Interviewer: The target is accessory Sec system protein Asp3 from Lactobacillaceae: MNFEIKWYQDNSDYFFYGSKVKFNHDKSVSFRNDIMSPGTSIVRWSSKLPFQSNRILMELPLLKRNQKYQLTVDSKSIPENKFFVLITFFDRFDNKVGMEVIKNSNQEFVYLEDAYNYQIELINKGARIIEFDKLVISDSVD

The starting nanobody, numbered sequentially along its chain: QVQLVESGGGLVQAGGSLRLSCAASGSIRFILKMGWYRQAPGKQRELVAAIFPVDIINYADSVKGRFTLSRDNAKNTVYLQMNSLKPEDTAVYYCNVDSDRDYWGQGTQVTVSS

Here is the predicted structure of the unmutated complex.
Amino acid sequence: MNFEIKWYQDNSDYFFYGSKVKFNHDKSVSFRNDIMSPGTSIVRWSSKLPFQSNRILMELPLLKRNQKYQLTVDSKSIPENKFFVLITFFDRFDNKVGMEVIKNSNQEFVYLEDAYNYQIELINKGARIIEFDKLVISDSVD
Amino acid sequence: QVQLVESGGGLVQAGGSLRLSCAASGSIRFILKMGWYRQAPGKQRELVAAIFPVDIINYADSVKGRFTLSRDNAKNTVYLQMNSLKPEDTAVYYCNVDSDRDYWGQGTQVTVSS
């Protein structure tokens, strides 16, 4: 499979305080925040759909337990390399059961056996500007 | 179950130093954050310093340059070196570990006398 994860304005789980966010015509996002602390979540996607009918787009794909996937990160920061991607896994009771830290633009991860849901976050590491295009989850069959 | 063992703290004169230690033990599969919060009488609990993944450290503005947070990953232990202490630093200091859930230590009193 090849699933593209985009940052949409209606998908508004992103850091607002002191942020200037431009949703570009090509569907990329220009994010600026000069006061955001390191460790703060910039934007979050969840495999768990919010309680709303008929308007909900799937943010993240359904993944198979114990399967290996590849995460591709098509995003840049100024200063360079000042963010990372965090994958957090949850059981059916919303307890966190694991995590994966994605530091490279292409990195493998395993969907944990005891995970029921997961989320993906862009985490600040000292960025002032983020130019975000997409994340891509694909099979590691290659 | 995660258990937090705090040590350090006490009474110190202004300008003095203290070192806090917090060891996390038990069934720990991963750690999202480790660090210290503090709560002075009549105030809300506030972040002092925390270590996040990839060695990101976040300090409260009021302690930058005076406090140093460090971690021993092999022991799941975090240390807070507190230098140039001020009376305003007087508070109960709580160890925090974010893992499967938020875990909190019992708190240790730090009192800085004039």

Designer: Every structure and binding effect here is a prediction, drawn from computer models of the interface rather than measurement.

Interviewer: The first step is V54W, in the binder's CDR2. The valine rests against target F84, K103 and K125. What happens?

Designer: Predicted binding is much weaker, and the variant has no reliable docked position. Tryptophan is probably too bulky for this spot.

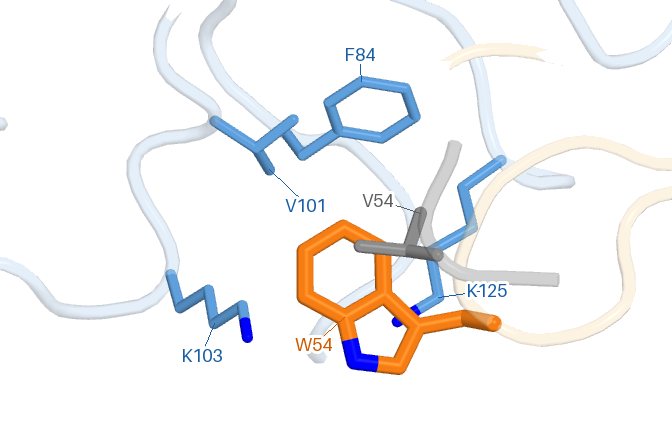
V54W beside target F84, K103 and K125, with the old side chain gray, the new one orange and target residues blue. Only one of the repeated predictions is pictured each time, with dashes for its possible hydrogen bonds; the text goes by what most predictions agree on, which may be fewer bonds.

Interviewer: And P53R next door, where the proline contacts target F84 and M99?

Designer: Predicted affinity decreases sharply, leaving the placement uncertain. A long, charged side chain likely suits this hydrophobic patch poorly, and the loop loses proline's rigidity.

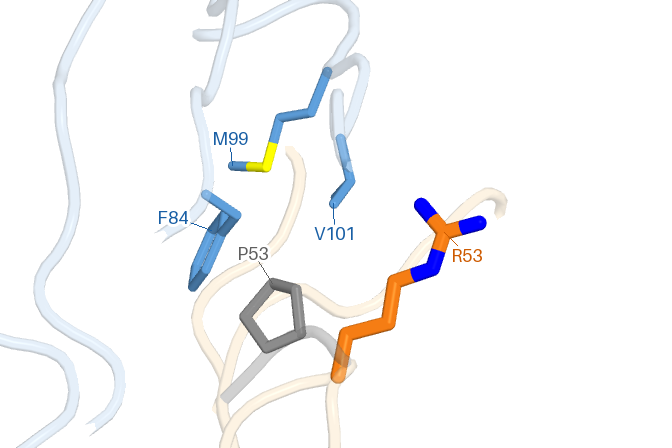
P53R with target F84, M99 and V101.

Interviewer: In CDR1, binder L32 touches target L86, K96 and M99. What does L32M do?

Designer: Predicted binding hardly changes. Methionine keeps K96 and M99 but loses L86, so a similar hydrophobic side chain seems adequate. We keep leucine.

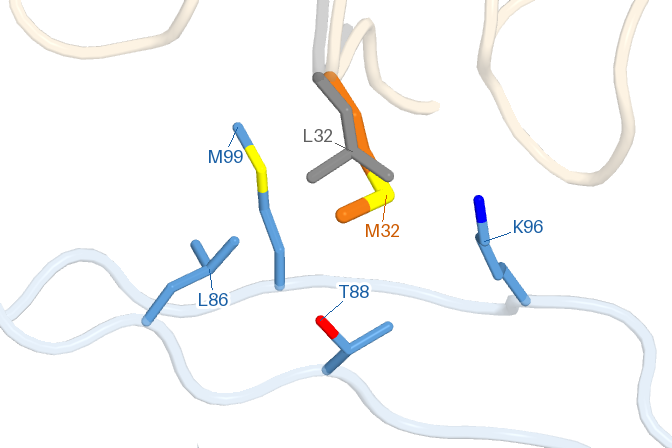
L32M with target L86, K96 and M99.

Interviewer: Also in CDR1, R29 hydrogen-bonds to the target's V97 backbone and forms a salt bridge with its D114. How about R29K?

Designer: It is expected to bind about equally well, and isn't adopted. Lysine makes no lasting contact, while binder P53 picks up target V101. The arginine's polar interactions may be worth little, perhaps because water competes for them.

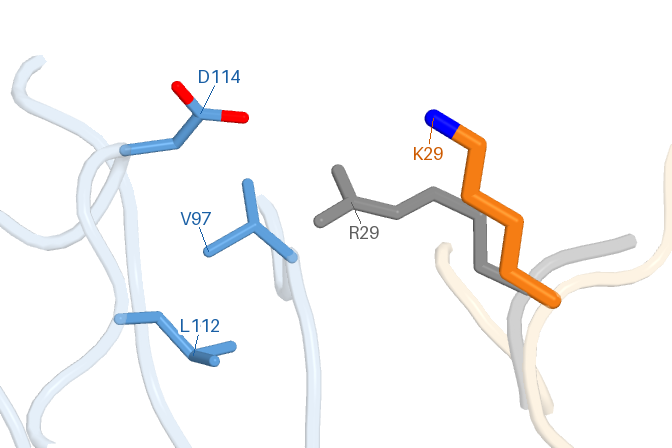
R29K with target V97, L112 and D114.

Interviewer: In CDR3, binder S99 only grazes target K96. What comes of S99P?

Designer: It is expected to hurt badly, and no dependable binding position emerges. That faint contact can't explain it. Proline may distort the backbone beside binder D98, which forms a salt bridge with K96.

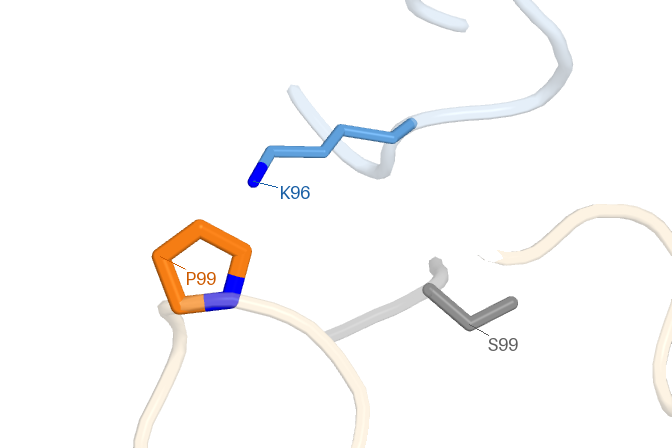
S99P laid onto the earlier design's pose, beside target K96.

Interviewer: In CDR2, F52 lies against target G39. What about F52N?

Designer: This is expected to be a far weaker binder, with no clear docking arrangement. Glycine leaves the target's loop backbone exposed, and a broad ring probably covers it better than a small amide.

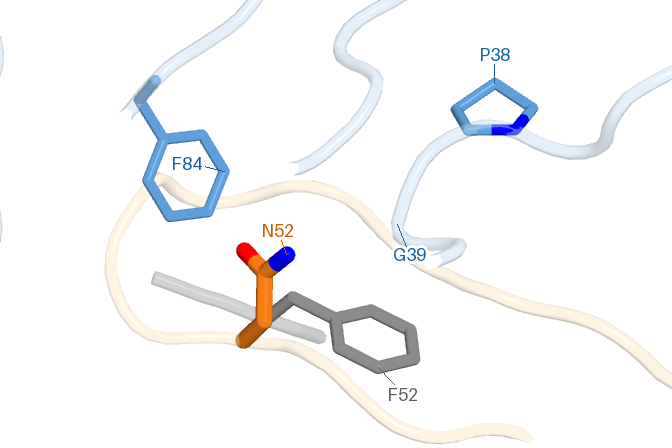
F52N with target P38, G39 and F84.

Interviewer: CDR1's F30 stretches along target K96, V97, G98 and M99. How does F30Y fare?

Designer: It is predicted to diminish binding greatly, and the complex can't be placed with confidence. The added hydroxyl may lack room or a hydrogen-bonding partner.

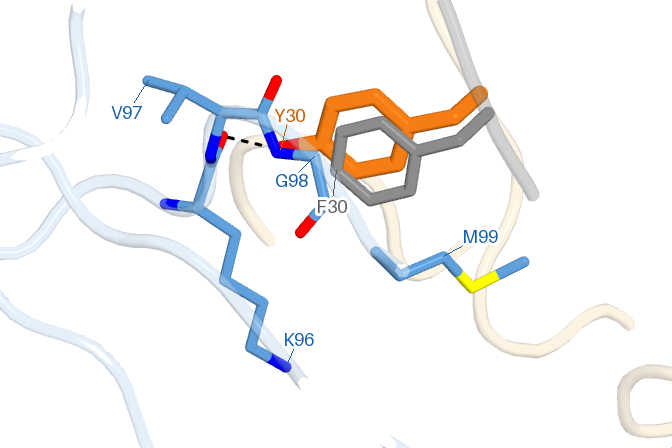
F30Y with target K96 through M99.

Interviewer: Back to binder V54, against target F84, K103 and K125. What does V54A give?

Designer: Predicted affinity stays about level, so valine remains. Alanine touches only F84, suggesting that the lysine contacts add little.

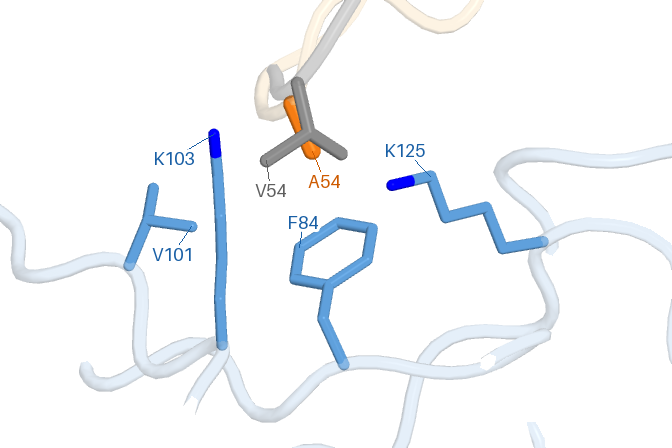
V54A with target F84, K103 and K125.

Interviewer: And V54Q, replacing that same valine?

Designer: Again, predicted binding is essentially unchanged. Glutamine contacts target F84, V101 and K103, and its flexibility may let it fit where tryptophan could not. The starting design is still the current lead.

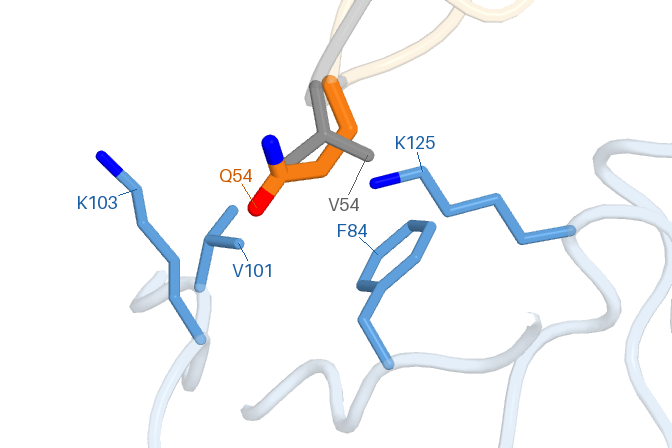
V54Q with target F84, V101 and K103.

Interviewer: CDR2's I56 meets target P38, F84 and K125. What is the effect of I56V?

Designer: Predicted affinity increases, and this becomes the current lead. Valine keeps P38 and K125 but loses F84 in this model, while binder P53 gains target V101. The shorter side chain may let the loop settle more comfortably.

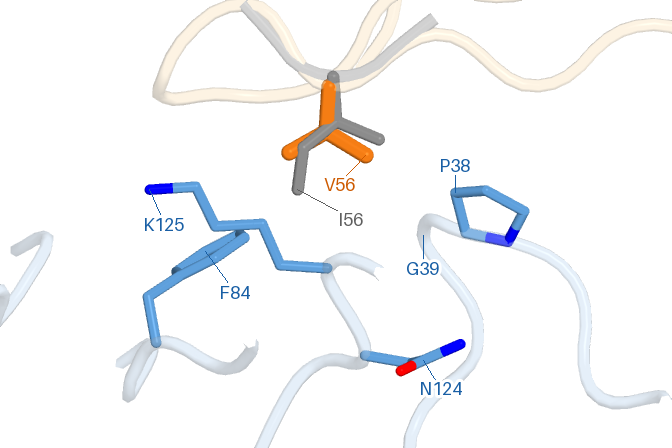
I56V with target P38, F84 and K125.

Interviewer: On that background, what about F30M, replacing the ring along target K96 through M99?

Designer: Predicted binding is far weaker. Methionine still reaches K96, V97 and G98, but not M99. A flexible chain may fit this strand worse than a flat ring, though the lost contact alone may not explain the drop.

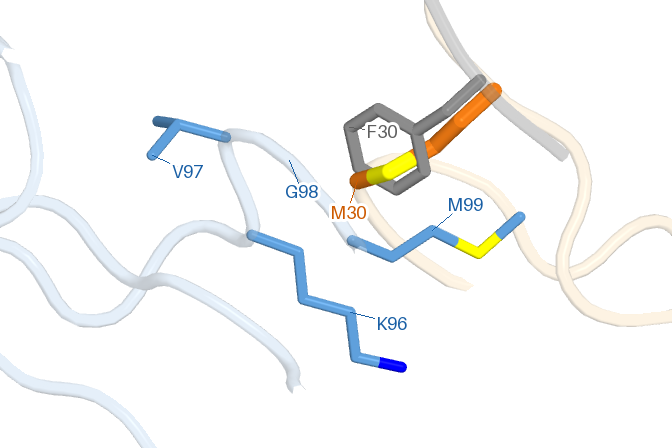
F30M with target K96 through M99.

Interviewer: Now V54A comes up with V56 in place. Binder V54 still touches target F84, K103 and K125. What happens?

Designer: It is expected to help, and joins the current lead. Alanine again contacts only F84, so the contacts don't explain why the result differs from before. Perhaps the two smaller side chains together let CDR2 sit better.

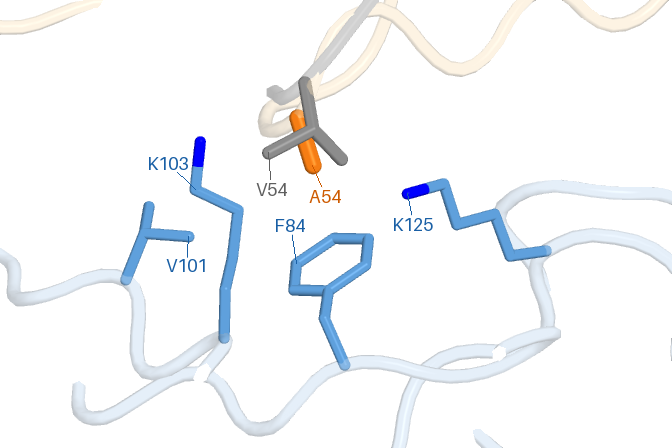
V54A with target F84, V101, K103 and K125.

Interviewer: In CDR3, D100 makes only glancing contact with target K96. What does D100Q do?

Designer: It is predicted to boost binding, so the current lead takes it too. Q100 forms a backbone-to-backbone hydrogen bond with K96. Since the side chain isn't part of that bond, the substitution probably works by letting the loop shift.

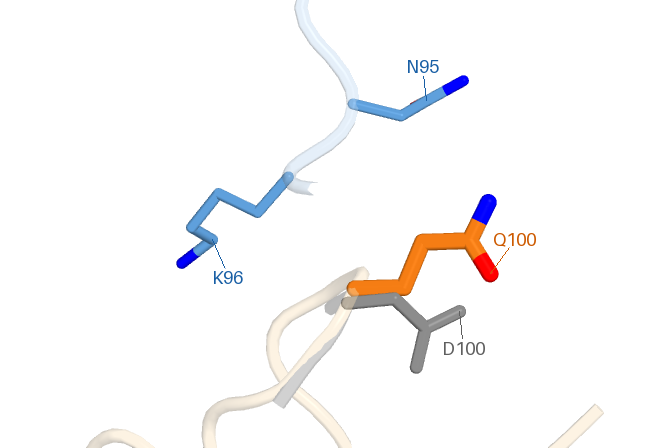
D100Q with target N95 and K96.

Interviewer: The next step is F52S, at the ring lying on target G39. How does it go?

Designer: Predicted affinity falls steeply. Serine scarcely reaches G39, and binder N58 loses its contact with target P38. Binder R29 and P53 gain contacts with target V97 and V101 respectively, apparently without compensating. As with asparagine, a small polar residue seems unable to replace the ring.

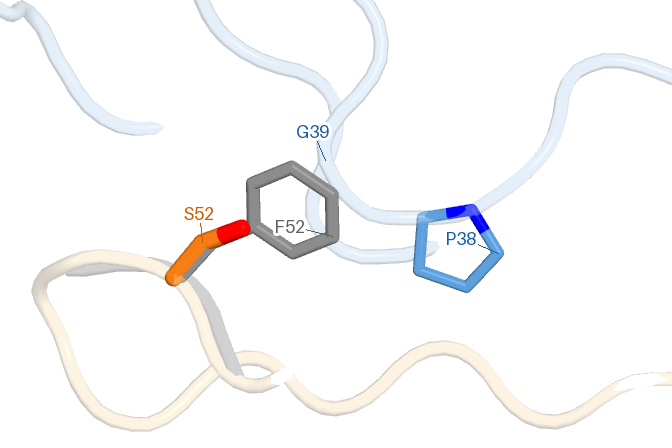
F52S with target P38 and G39.

Interviewer: What about P53T, at the proline touching target F84 and M99?

Designer: It is expected to be a weaker binder, so proline stays. Threonine keeps those contacts and adds target V101. Binder R29 meets target V97 and binder R101 hydrogen-bonds to target N95, but binder L32 loses target K96. Together with the arginine result, this suggests that proline's rigid, nonpolar shape matters more than added contacts.

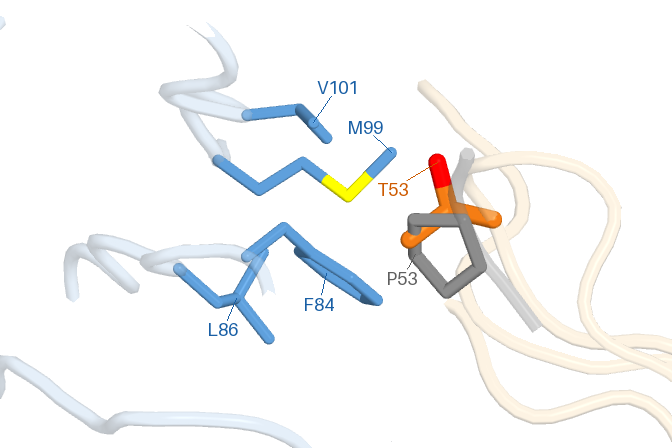
P53T with target F84, M99 and V101.

Interviewer: The binder's R101, in CDR3, just brushes target N95. And R101H?

Designer: Predicted binding is about the same, and arginine is retained. Histidine also only skims N95, while binder P53 gains target V101. This position looks peripheral.

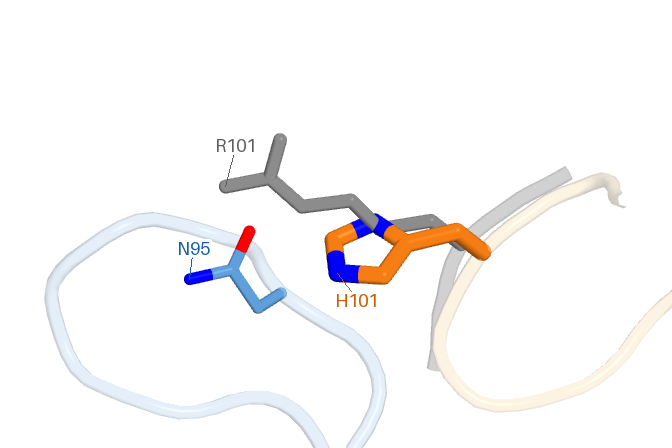
R101H with target N95.

Interviewer: What does F30A do, taking away the ring along target K96 through M99?

Designer: Predicted affinity is roughly unchanged, so the current lead stands. Alanine touches only G98. Binder R29 gains target V97, target L86 contacts binder P53 instead of L32, and binder R101 hydrogen-bonds to the target's F93 backbone. That rearrangement may compensate. The ring is therefore not indispensable, and the contacts don't fully explain why tyrosine and methionine fare so much worse.

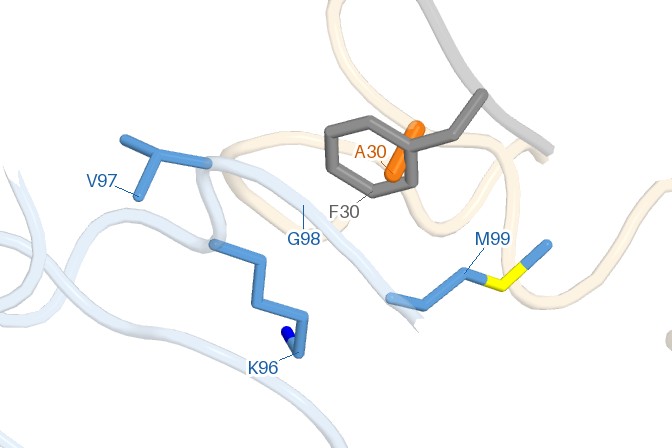
F30A with target K96 through M99.

Interviewer: Which design comes out best overall?

Designer: The one carrying I56V, V54A and D100Q. It is expected to be a much stronger binder than the start, and its interface is modelled with confidence.

Its sequence is: QVQLVESGGGLVQAGGSLRLSCAASGSIRFILKMGWYRQAPGKQRELVAAIFPADVINYADSVKGRFTLSRDNAKNTVYLQMNSLKPEDTAVYYCNVDSQRDYWGQGTQVTVSS

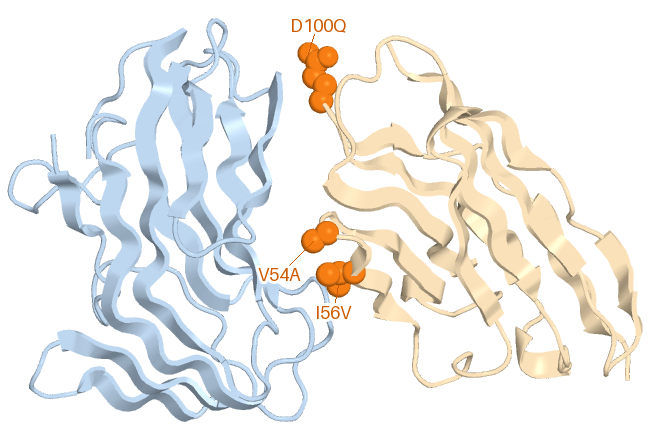
The final complex, with the target pale blue, the binder pale orange and the side chains that differ from the start as orange spheres.

Interviewer: So what does this target want from a binder?

Designer: The predictions favor nonpolar cover for the target's strands around F84, L86 and M99, and for its P38–G39 loop. In CDR2, that means a ring at F52 over target G39, a rigid P53 against target F84 and M99, and the compact pair A54 and V56. Both of those touch F84 in the final model, and V56 joins binder N58 against target P38.

In CDR1, they favor a hydrophobic residue at 32, either leucine or methionine, and F30 along target K96 through M99, although alanine is tolerated there. In CDR3, they favor holding target K96 through the D98 salt bridge and the backbone of Q100. Binder positions 29 and 101 appear less demanding, each accepting the one substitution tried.

They disfavor small polar residues at binder position 52, arginine or threonine at 53, tryptophan at 54, tyrosine or methionine at 30, and proline at 99.